The target is the anti-anti-sigma factor from Halomonas.

Target sequence: MTRLLSLSQLSLKASQNTLCVTGDVGMDAAAELAAAGKKWLQATEQRDVAFDFNGVHKASSAVISVLFEWMRTCQSRSITVNAVTLSAPLERLALLSEIESLIHPPTLAR

Starting minibinder sequence: MSARRARRIIALVLIMAPGPSPPPPEVVEFYRERFEDPEVSRLMEQMEGLSPERLRELARKVDEEIEEIETEEDLERLAESLLRIIRRAQ

Co-folded model of the target and the binder:
């Protein structure tokens, strides 16, 4: 387990193939969170990864932008995203934004 | 405005406004094809022309209000507020 980012309001850790986010992802922290996960994804030798947002208990639109940046990084490096786990408030946000099909099926359908 | 259209406007803002980077083009096309709504397509074009400051304003508005939504009227009110911000573009 490796700590990639540690702020007063949120942390990012890598546990084997999983990026785990805990805390509040506000707009001020979103850029640092996106960059820290991108850096790990660019350096990793893992070919399969997962994103775990179960520790994020406030709905925040910034999580969507972080998720897209990490997924695009994975696509550019041919890394498979095996799972995206969302907390209950983030699942509600995903339903309202209709992004569920983007997180469950591969983002490249053809 | 219907609740369905309000949800789509909110979805558009959630996809296009936040973050350090614009959404990937394939995501934008996925939503354009999925909604098949000329008004949504026009709003996507308008949002592509917005300044980063205006995009942050939209994201902030959604984040402030999204957890307070309880009714379809709440969705419609938020969507109207978002449209006002988009249409104030200079």
């Amino acid at each position: 387990m490796t700590r990639l980012l540690s702020l007063s309001q949120l942390s990012l850790k890598a546990s084997q193939n999983t990026l785990c986010v805990t805390g509040d992802v506000g707009m001020d922290a979103a850029a640092e969170l996106a960059a820290a996960g991108k850096k790990w994804l660019q350096a990793t030798e893992q070919r399969d990864v997962a994103f775990d947002f179960n520790g994020v208990h406030k709905a925040s639109s910034a999580v969507i932008s972080v998720l897209f940046e990490w997924m695009r990084t994975c696509q550019s490096r041919s890394i498979t995203v095996n799972a995206v786990t969302l907390s209950a408030p983030l699942e509600r946000l995903a339903l309202l934004s209709e992004i569920e099909s983007l997180i469950h099926p591969p983002t490249l359908a053809r | 405005m219907s609740a369905r259209r309000a949800r789509r406007i909110i979805a558009l803002v959630l996809i296009m406004a936040p973050g350090p980077s614009p959404p990937p083009p394939e995501v934008v096309e996925f939503y354009r094809e999925r909604f098949e709504d000329p008004e949504v397509s026009r709003l996507m074009e308008q949002m592509e022309g917005l300044s980063p400051e205006r995009l942050r304003e939209l994201a902030r508005k959604v984040d402030e209000e999204i957890e307070e939504i309880e009714t379809e009227e709440d969705l419609e009110r938020l969507a109207e507020s978002l449209l006002r911000i988009i249409r104030r573009a200079q």

Every structure and binding outcome described here is computed rather than measured.

The first mutant, Arg56 to Leu in the binder's helix 4, is predicted to bind about as well as the starting design, our initial baseline. The arginine only grazes the target's Met27, whereas the leucine settles against it, a natural pairing of hydrophobic side chains. Meanwhile the binder's Leu14 loses contact with the target's Ser97, so the changes may offset each other. We keep Arg56.

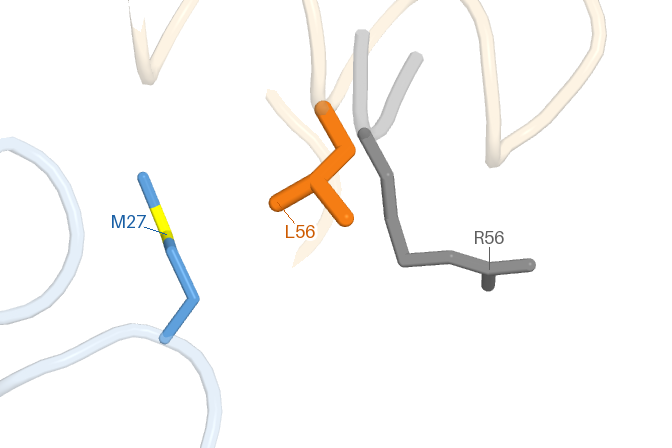
Arg56 to Leu beside the target's Met27, with the old side chain in gray, the new one in orange and the target in blue. Throughout, dashed lines are the polar contacts of just the one model drawn; the text goes by what most predictions agree on, which may be fewer bonds.

With Leu14 to Tyr, in helix 1, predicted affinity goes down. The leucine nestles among the target's Ser61, Ile64, Leu93 and Ser97. Tyrosine keeps all of these but Ile64, and the binder's nearby loop changes its hold: Pro18 leaves the target's Ser61 while Pro20 picks up the target's Glu69. The long, flat side chain probably fits this hollow less well than a branched one. Leucine stays.

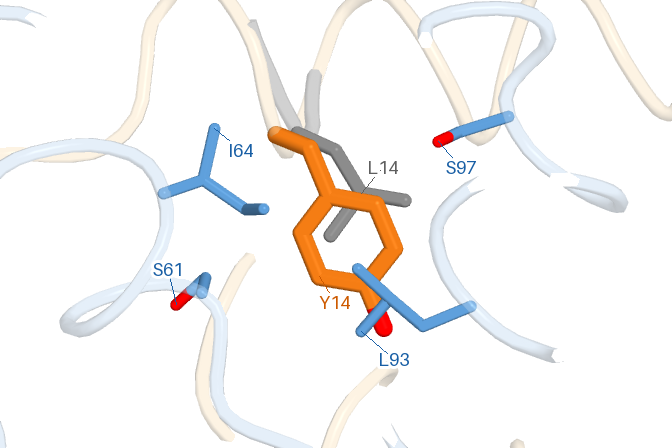
Leu14 to Tyr among the target's Ser61, Ile64, Leu93 and Ser97.

For Pro18 to His, in the loop after helix 1, the computed verdict is neutral. Proline rests on the target's Ser61, and histidine rests on its Ser65 instead. The backbone of the binder's Pro22 gains a hydrogen bond to the target's Arg72, but the binder also gives up Leu14's contact with target Ser97 and Tyr31's hydrogen bond to the backbone of target Glu98. It looks like an even trade, and the baseline stands.

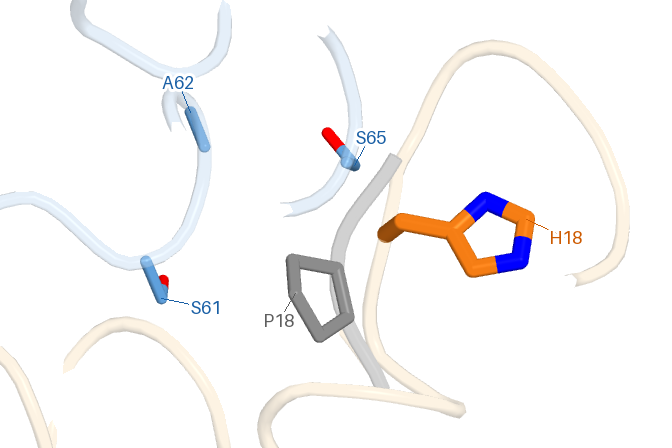
Pro18 to His near the target's Ser61, Ala62 and Ser65.

Against the target, Leu14 to Phe is predicted to perform worse than the baseline. Like tyrosine, phenylalanine holds the target's Ser61, Leu93 and Ser97 but misses Ile64, and the binder's Pro18 and Asp63 no longer press against Ser61. Since the loss occurs without a hydroxyl, the aromatic ring itself is the likely problem. We stay with leucine.

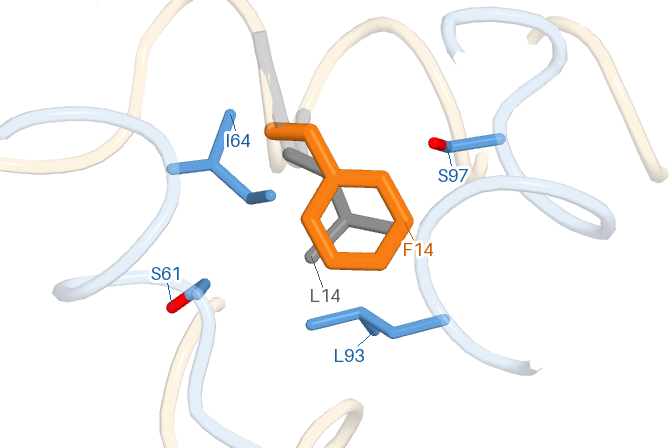
Leu14 to Phe among the target's Ser61, Ile64, Leu93 and Ser97.

The Glu67 to Arg mutant, in helix 4, behaves in the model as the baseline's equal. Both residues hydrogen-bond to the backbone of the target's Ala59, though only glutamate also lies snugly against it. The binder's Leu14 also slips off the target's Ser97. The charge reversal may be tolerated because a polar link to that backbone survives, but it is not carried forward.

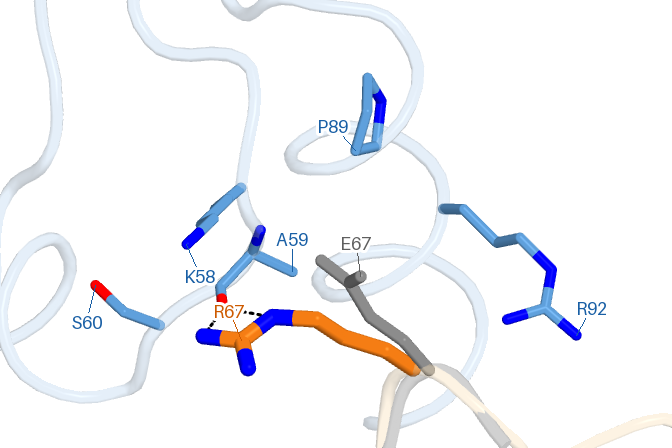
Glu67 to Arg with the target's Lys58, Ala59, Ser60, Pro89 and Arg92.

Predicted affinity for Leu14 to Lys falls sharply. The mutant cannot be placed reliably on the target, so there are no new contacts to compare. Leucine's target neighbours include Ile64 and Leu93, and burying a charged amine among such hydrophobic groups would presumably cost its hydration with little in return. The mutation is dropped.

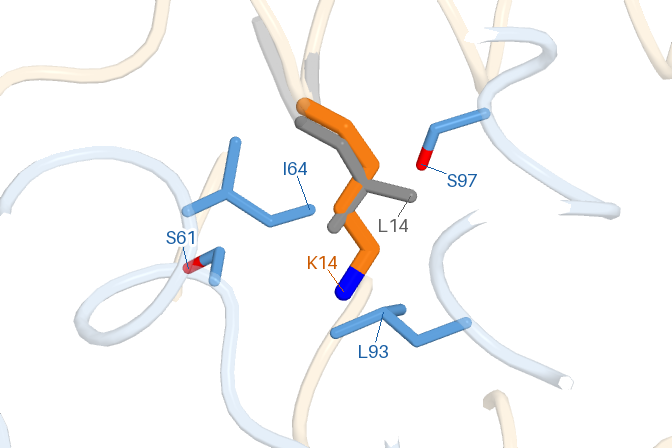
Leu14 to Lys with the target's Ser61, Ile64, Leu93 and Ser97.

For Glu26 to Trp, in helix 2, the computed verdict is a gain. Glutamate forms a salt bridge with the target's Arg72. Tryptophan gives that up to lie against the target's Met71 and Leu102 and hydrogen-bond to its Gln75. The indole seems well matched here, offering a broad hydrophobic face and a polar NH. Elsewhere, the binder's Leu14 reaches target Leu96, and its Pro22 backbone hydrogen-bonds to target Arg72. This mutant becomes the baseline.

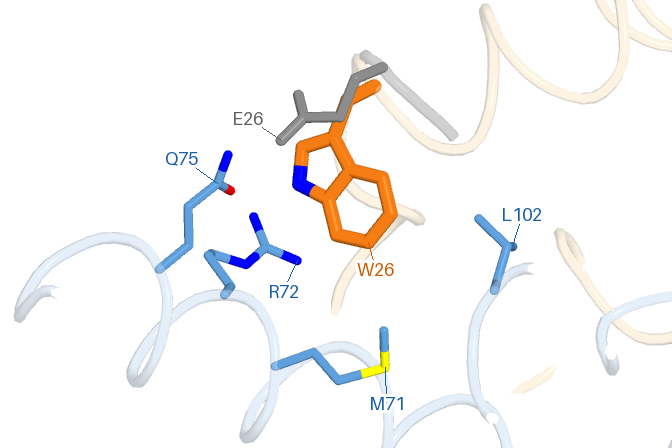
Glu26 to Trp with the target's Met71, Arg72, Gln75 and Leu102.

Ser21 to Gly, in the binder's proline-rich loop, is predicted to do worse than this new baseline. Serine only brushes the target's Glu69 and Arg72, and glycine makes no lasting contact, so the contacts explain little. Glycine may loosen the loop, making its bound shape costlier to adopt. Ser21 is retained.

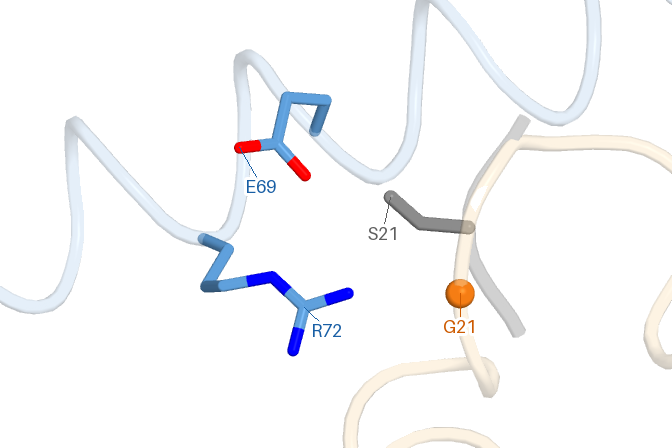
Ser21 to Gly near the target's Glu69 and Arg72.

The Tyr31 to Lys mutant, in helix 2, is modelled as a compromised binder. In the baseline, tyrosine lies against the target's Ser97 and Glu98 and hydrogen-bonds to the backbone of both, as well as that of Ile99. Lysine holds on to none of them, despite a charge complementary to Glu98. The rigid ring probably positions its hydroxyl in a way that a flexible amine cannot imitate. We keep tyrosine.

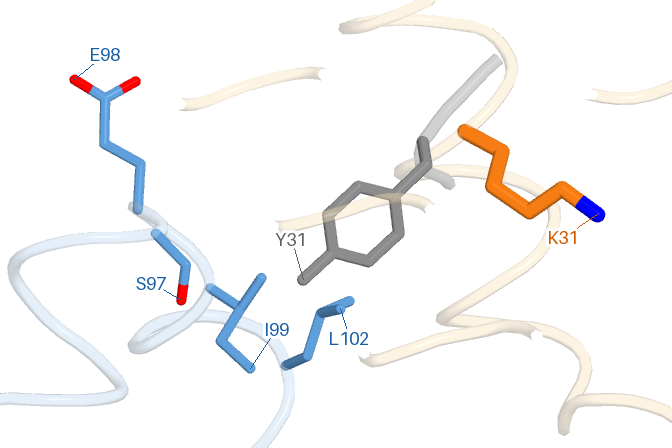
Tyr31 to Lys with the target's Ser97, Glu98, Ile99 and Leu102.

With Ala59 to His, in the binder's helix 4, predicted affinity drops. Alanine scarcely reaches the target's Met27 and Ser61, while histidine presses on both, adds Ala62 and hydrogen-bonds to Ser61. However, the binder's Pro18 loses its packing against Ser61, as does its Tyr31 against target Glu98. The larger side chain may win its contacts by unseating the rest of the binder. Alanine stays.

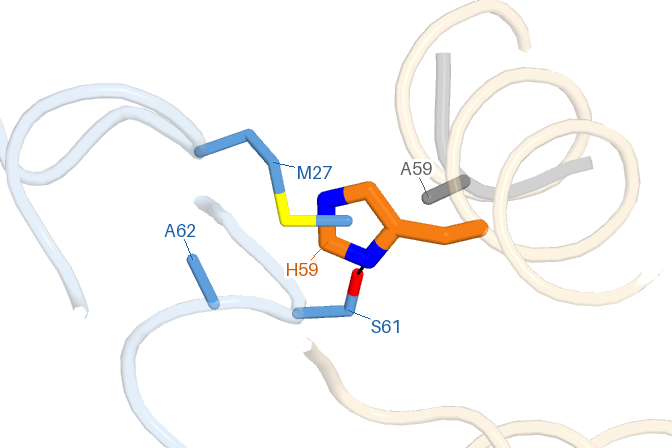
The binder's Ala59 to His beside the target's Met27, Ser61 and Ala62.

Trp26 to Asp comes out as a predicted loss. The short carboxylate abandons the target's Met71 and Leu102 and merely skims Gln75. On the binder, Leu14 also loses target Leu96 and Ser97, and Tyr31 loses its hydrogen bond to the Ser97 backbone, although Arg7 now meets target Glu98. This supports the idea that position 26 benefits from a large hydrophobic surface, and tryptophan remains.

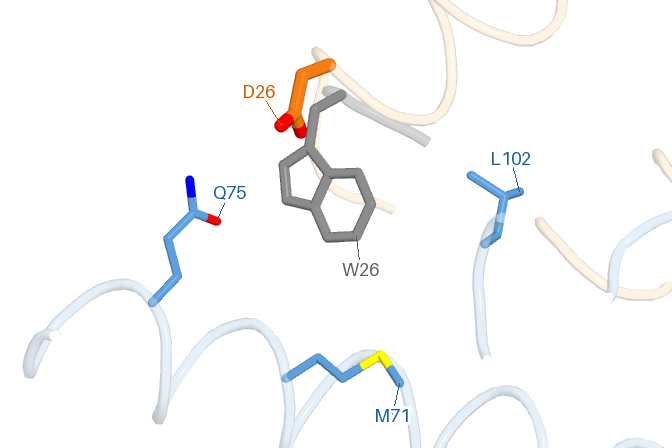
Trp26 to Asp with the target's Met71, Gln75 and Leu102.

Against the target, Arg7 to Phe in helix 1 is predicted to perform far worse than the baseline. Arginine makes only glancing contact with the target's Leu96, whereas phenylalanine sits against both Leu96 and Glu98. These contacts do not explain so large a loss. One possibility is that replacing a positive charge with a nonpolar ring is unfavourable beside the acidic Glu98. We keep arginine.

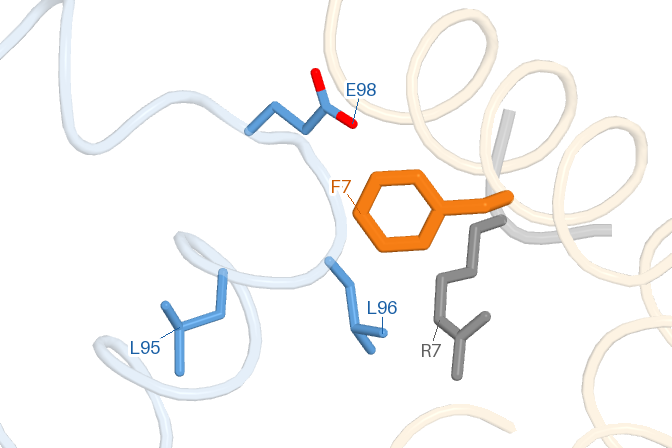
Arg7 to Phe near the target's Leu95, Leu96 and Glu98.

Pro18 to His, now in the design carrying Trp26, behaves in the model as a weaker binder. Histidine exchanges proline's contact with the target's Ser61 for a hydrogen bond to its Ser65. The same mutation is neutral in the starting design, where it comes with a new hydrogen bond from binder Pro22 to target Arg72. The present baseline already has that bond, so perhaps there is less to compensate for losing proline. Pro18 stays.

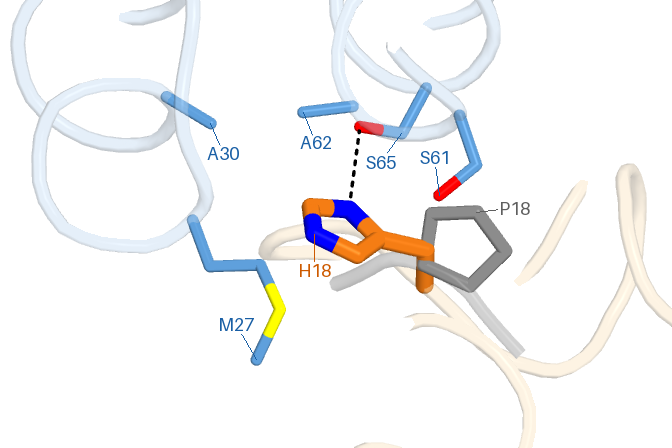
Pro18 to His with the target's Met27, Ala30, Ser61, Ala62 and Ser65.

When Leu14 to Tyr is repeated on this baseline, predicted affinity falls steeply. Tyrosine keeps the target's Ser61, Leu93 and Ser97 but loses Ile64 and Leu96. The binder's Pro20 gains target Ala34, yet its Pro18 leaves Ser61, and its Tyr31 loses both the hydrogen bond to Ser97 and the packing against target Glu98. A poor fit at position 14 appears to spread across the interface. Leucine is kept.

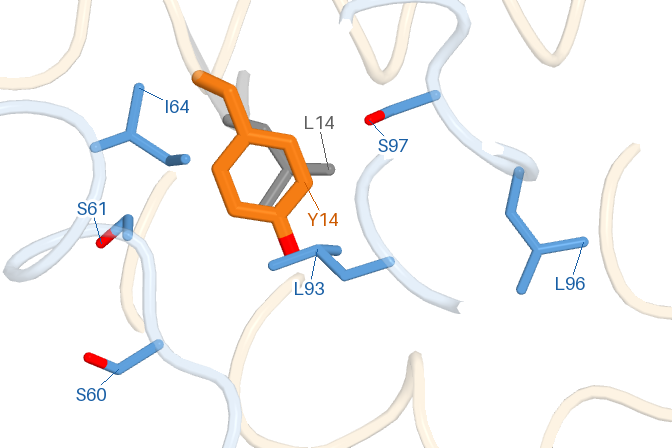
Leu14 to Tyr among the target's Ser60, Ser61, Ile64, Leu93, Leu96 and Ser97.

For Leu75 to Ala, in the binder's helix 5, the computed result is neutral. Leucine is only just within reach of the target's Leu96, and alanine has no persistent contact. The backbone hydrogen bond from binder Ile69 to target Arg92 also disappears. Neither interaction seems to bear much load, and the baseline is unchanged.

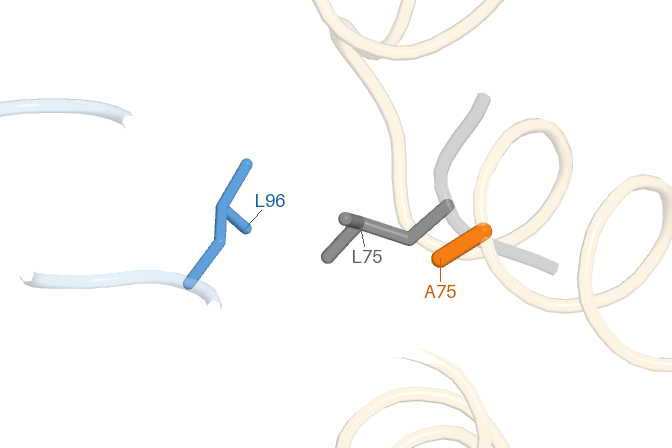
Leu75 to Ala near the target's Leu96.

Ile69 to Phe, in the binder's loop after helix 4, is predicted to perform on par with the baseline. The backbone hydrogen bond to the target's Arg92 gives way to a hydrophobic contact with its Leu96. Again that bond looks dispensable, and the ring brings no evident net benefit. We retain isoleucine.

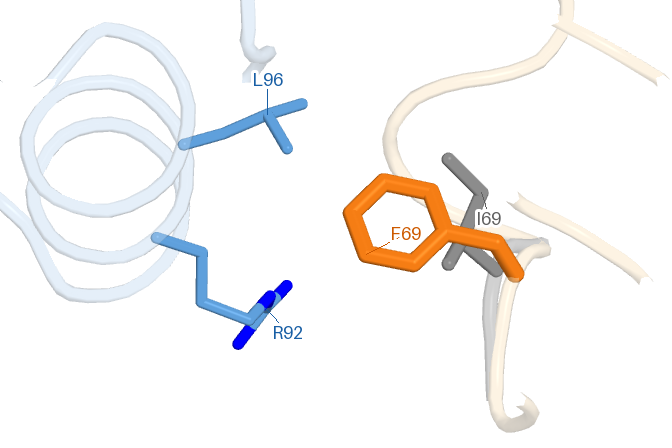
Ile69 to Phe with the target's Arg92 and Leu96.

The Ile66 to Trp mutant, in helix 4, is modelled as a poorer binder. Both side chains lie against the target's Leu93 and Leu96, but the mutant lacks isoleucine's backbone hydrogen bond to target Arg92. Although the binder's Arg7 gains Leu96, its Leu14 loses Leu96 and Ser97, and its Tyr31 no longer rests on target Glu98. The bulky indole probably crowds a patch shared with Leu14. Isoleucine stays.

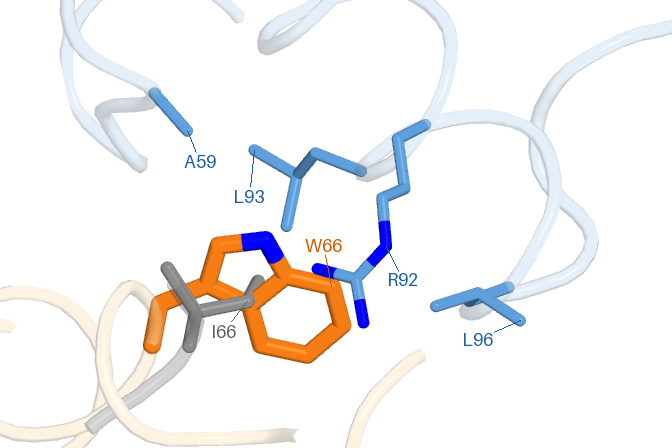
Ile66 to Trp with the target's Ala59, Arg92, Leu93 and Leu96.

Predicted affinity for Pro24 to Leu, in the loop leading into helix 2, drops a long way. Proline sits against the target's Phe68 and Arg72, while leucine keeps only Arg72. The binder's Ile15 also comes off Phe68, and its Trp26 comes off target Met71. Proline likely both covers the aromatic ring and fixes the backbone so that neighbouring parts of the binder land properly. The mutation is discarded.

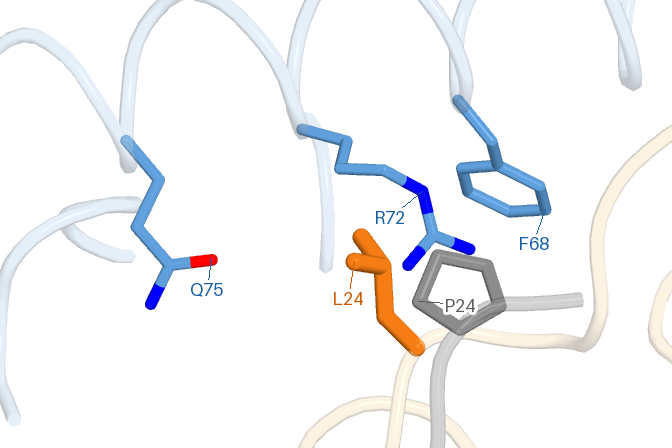
Pro24 to Leu with the target's Phe68, Arg72 and Gln75.

For Glu45 to Asp, in helix 3, the computed verdict is a gain. Neither residue makes a lasting contact with the target. The one new contact is at the binder's Trp26, which now lies against the target's Gln75 as well as hydrogen-bonding to it. The shorter acid may subtly adjust the binder's own fold, but the contacts do not establish a cause. This mutation is kept.

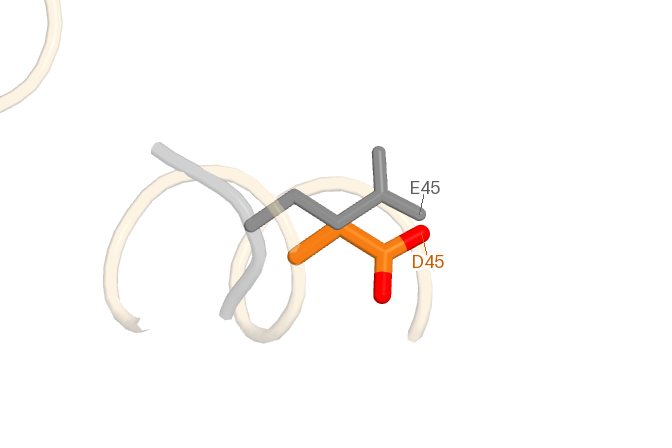
Glu45 to Asp, with no target residue close enough to be drawn.

The best design overall carries Glu26 to Trp and Glu45 to Asp. It is predicted to bind far better than the starting design, and its interface is modelled with confidence.

Final sequence: MSARRARRIIALVLIMAPGPSPPPPWVVEFYRERFEDPEVSRLMDQMEGLSPERLRELARKVDEEIEEIETEEDLERLAESLLRIIRRAQ

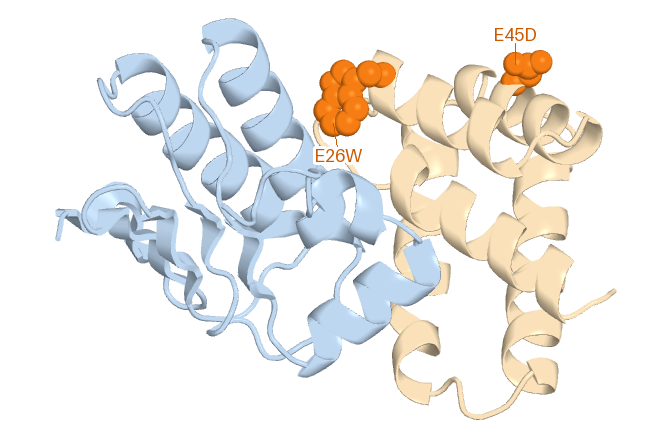
The final complex, with the target in pale blue, the binder in pale orange, and the side chains from Glu26 to Trp and Glu45 to Asp as orange spheres.

Taken together, the predictions favor a binder that covers this target's hydrophobic patches with side chains sized to each. Binder position 14 wants leucine against the target's Ser61, Leu93, Leu96 and Ser97, and neighbouring position 66 prefers isoleucine to tryptophan. Position 26, by contrast, has room for tryptophan, which covers the target's Met71 and Leu102, hydrogen-bonds to its Gln75 and outperforms either acid. The binder's loop does best with Pro24 on the target's Phe68 and, once Trp26 is present, Pro18 on the target's Ser61.

Among polar contacts, the predictions favor the binder's Tyr31 for gripping the target backbone around Ser97 and Glu98. The final model also retains a salt bridge from binder Arg34 to target Glu98 and hydrogen bonds from binder Asp63 to target Ser61, though neither binder residue is tested by mutation. Aspartate is preferred at binder position 45, away from the interface, while positions 56, 67, 69 and 75 tolerate the substitutions tried.

The changes to avoid in the binder are aromatic rings or lysine at 14, lysine at 31, phenylalanine in place of Arg7, glycine at 21, leucine at 24 and added bulk at 59 or 66. A larger side chain often makes new contacts here, but the predictions favor it only where the existing hold of Leu14, Tyr31 and the proline-rich loop survives, and even that is no guarantee.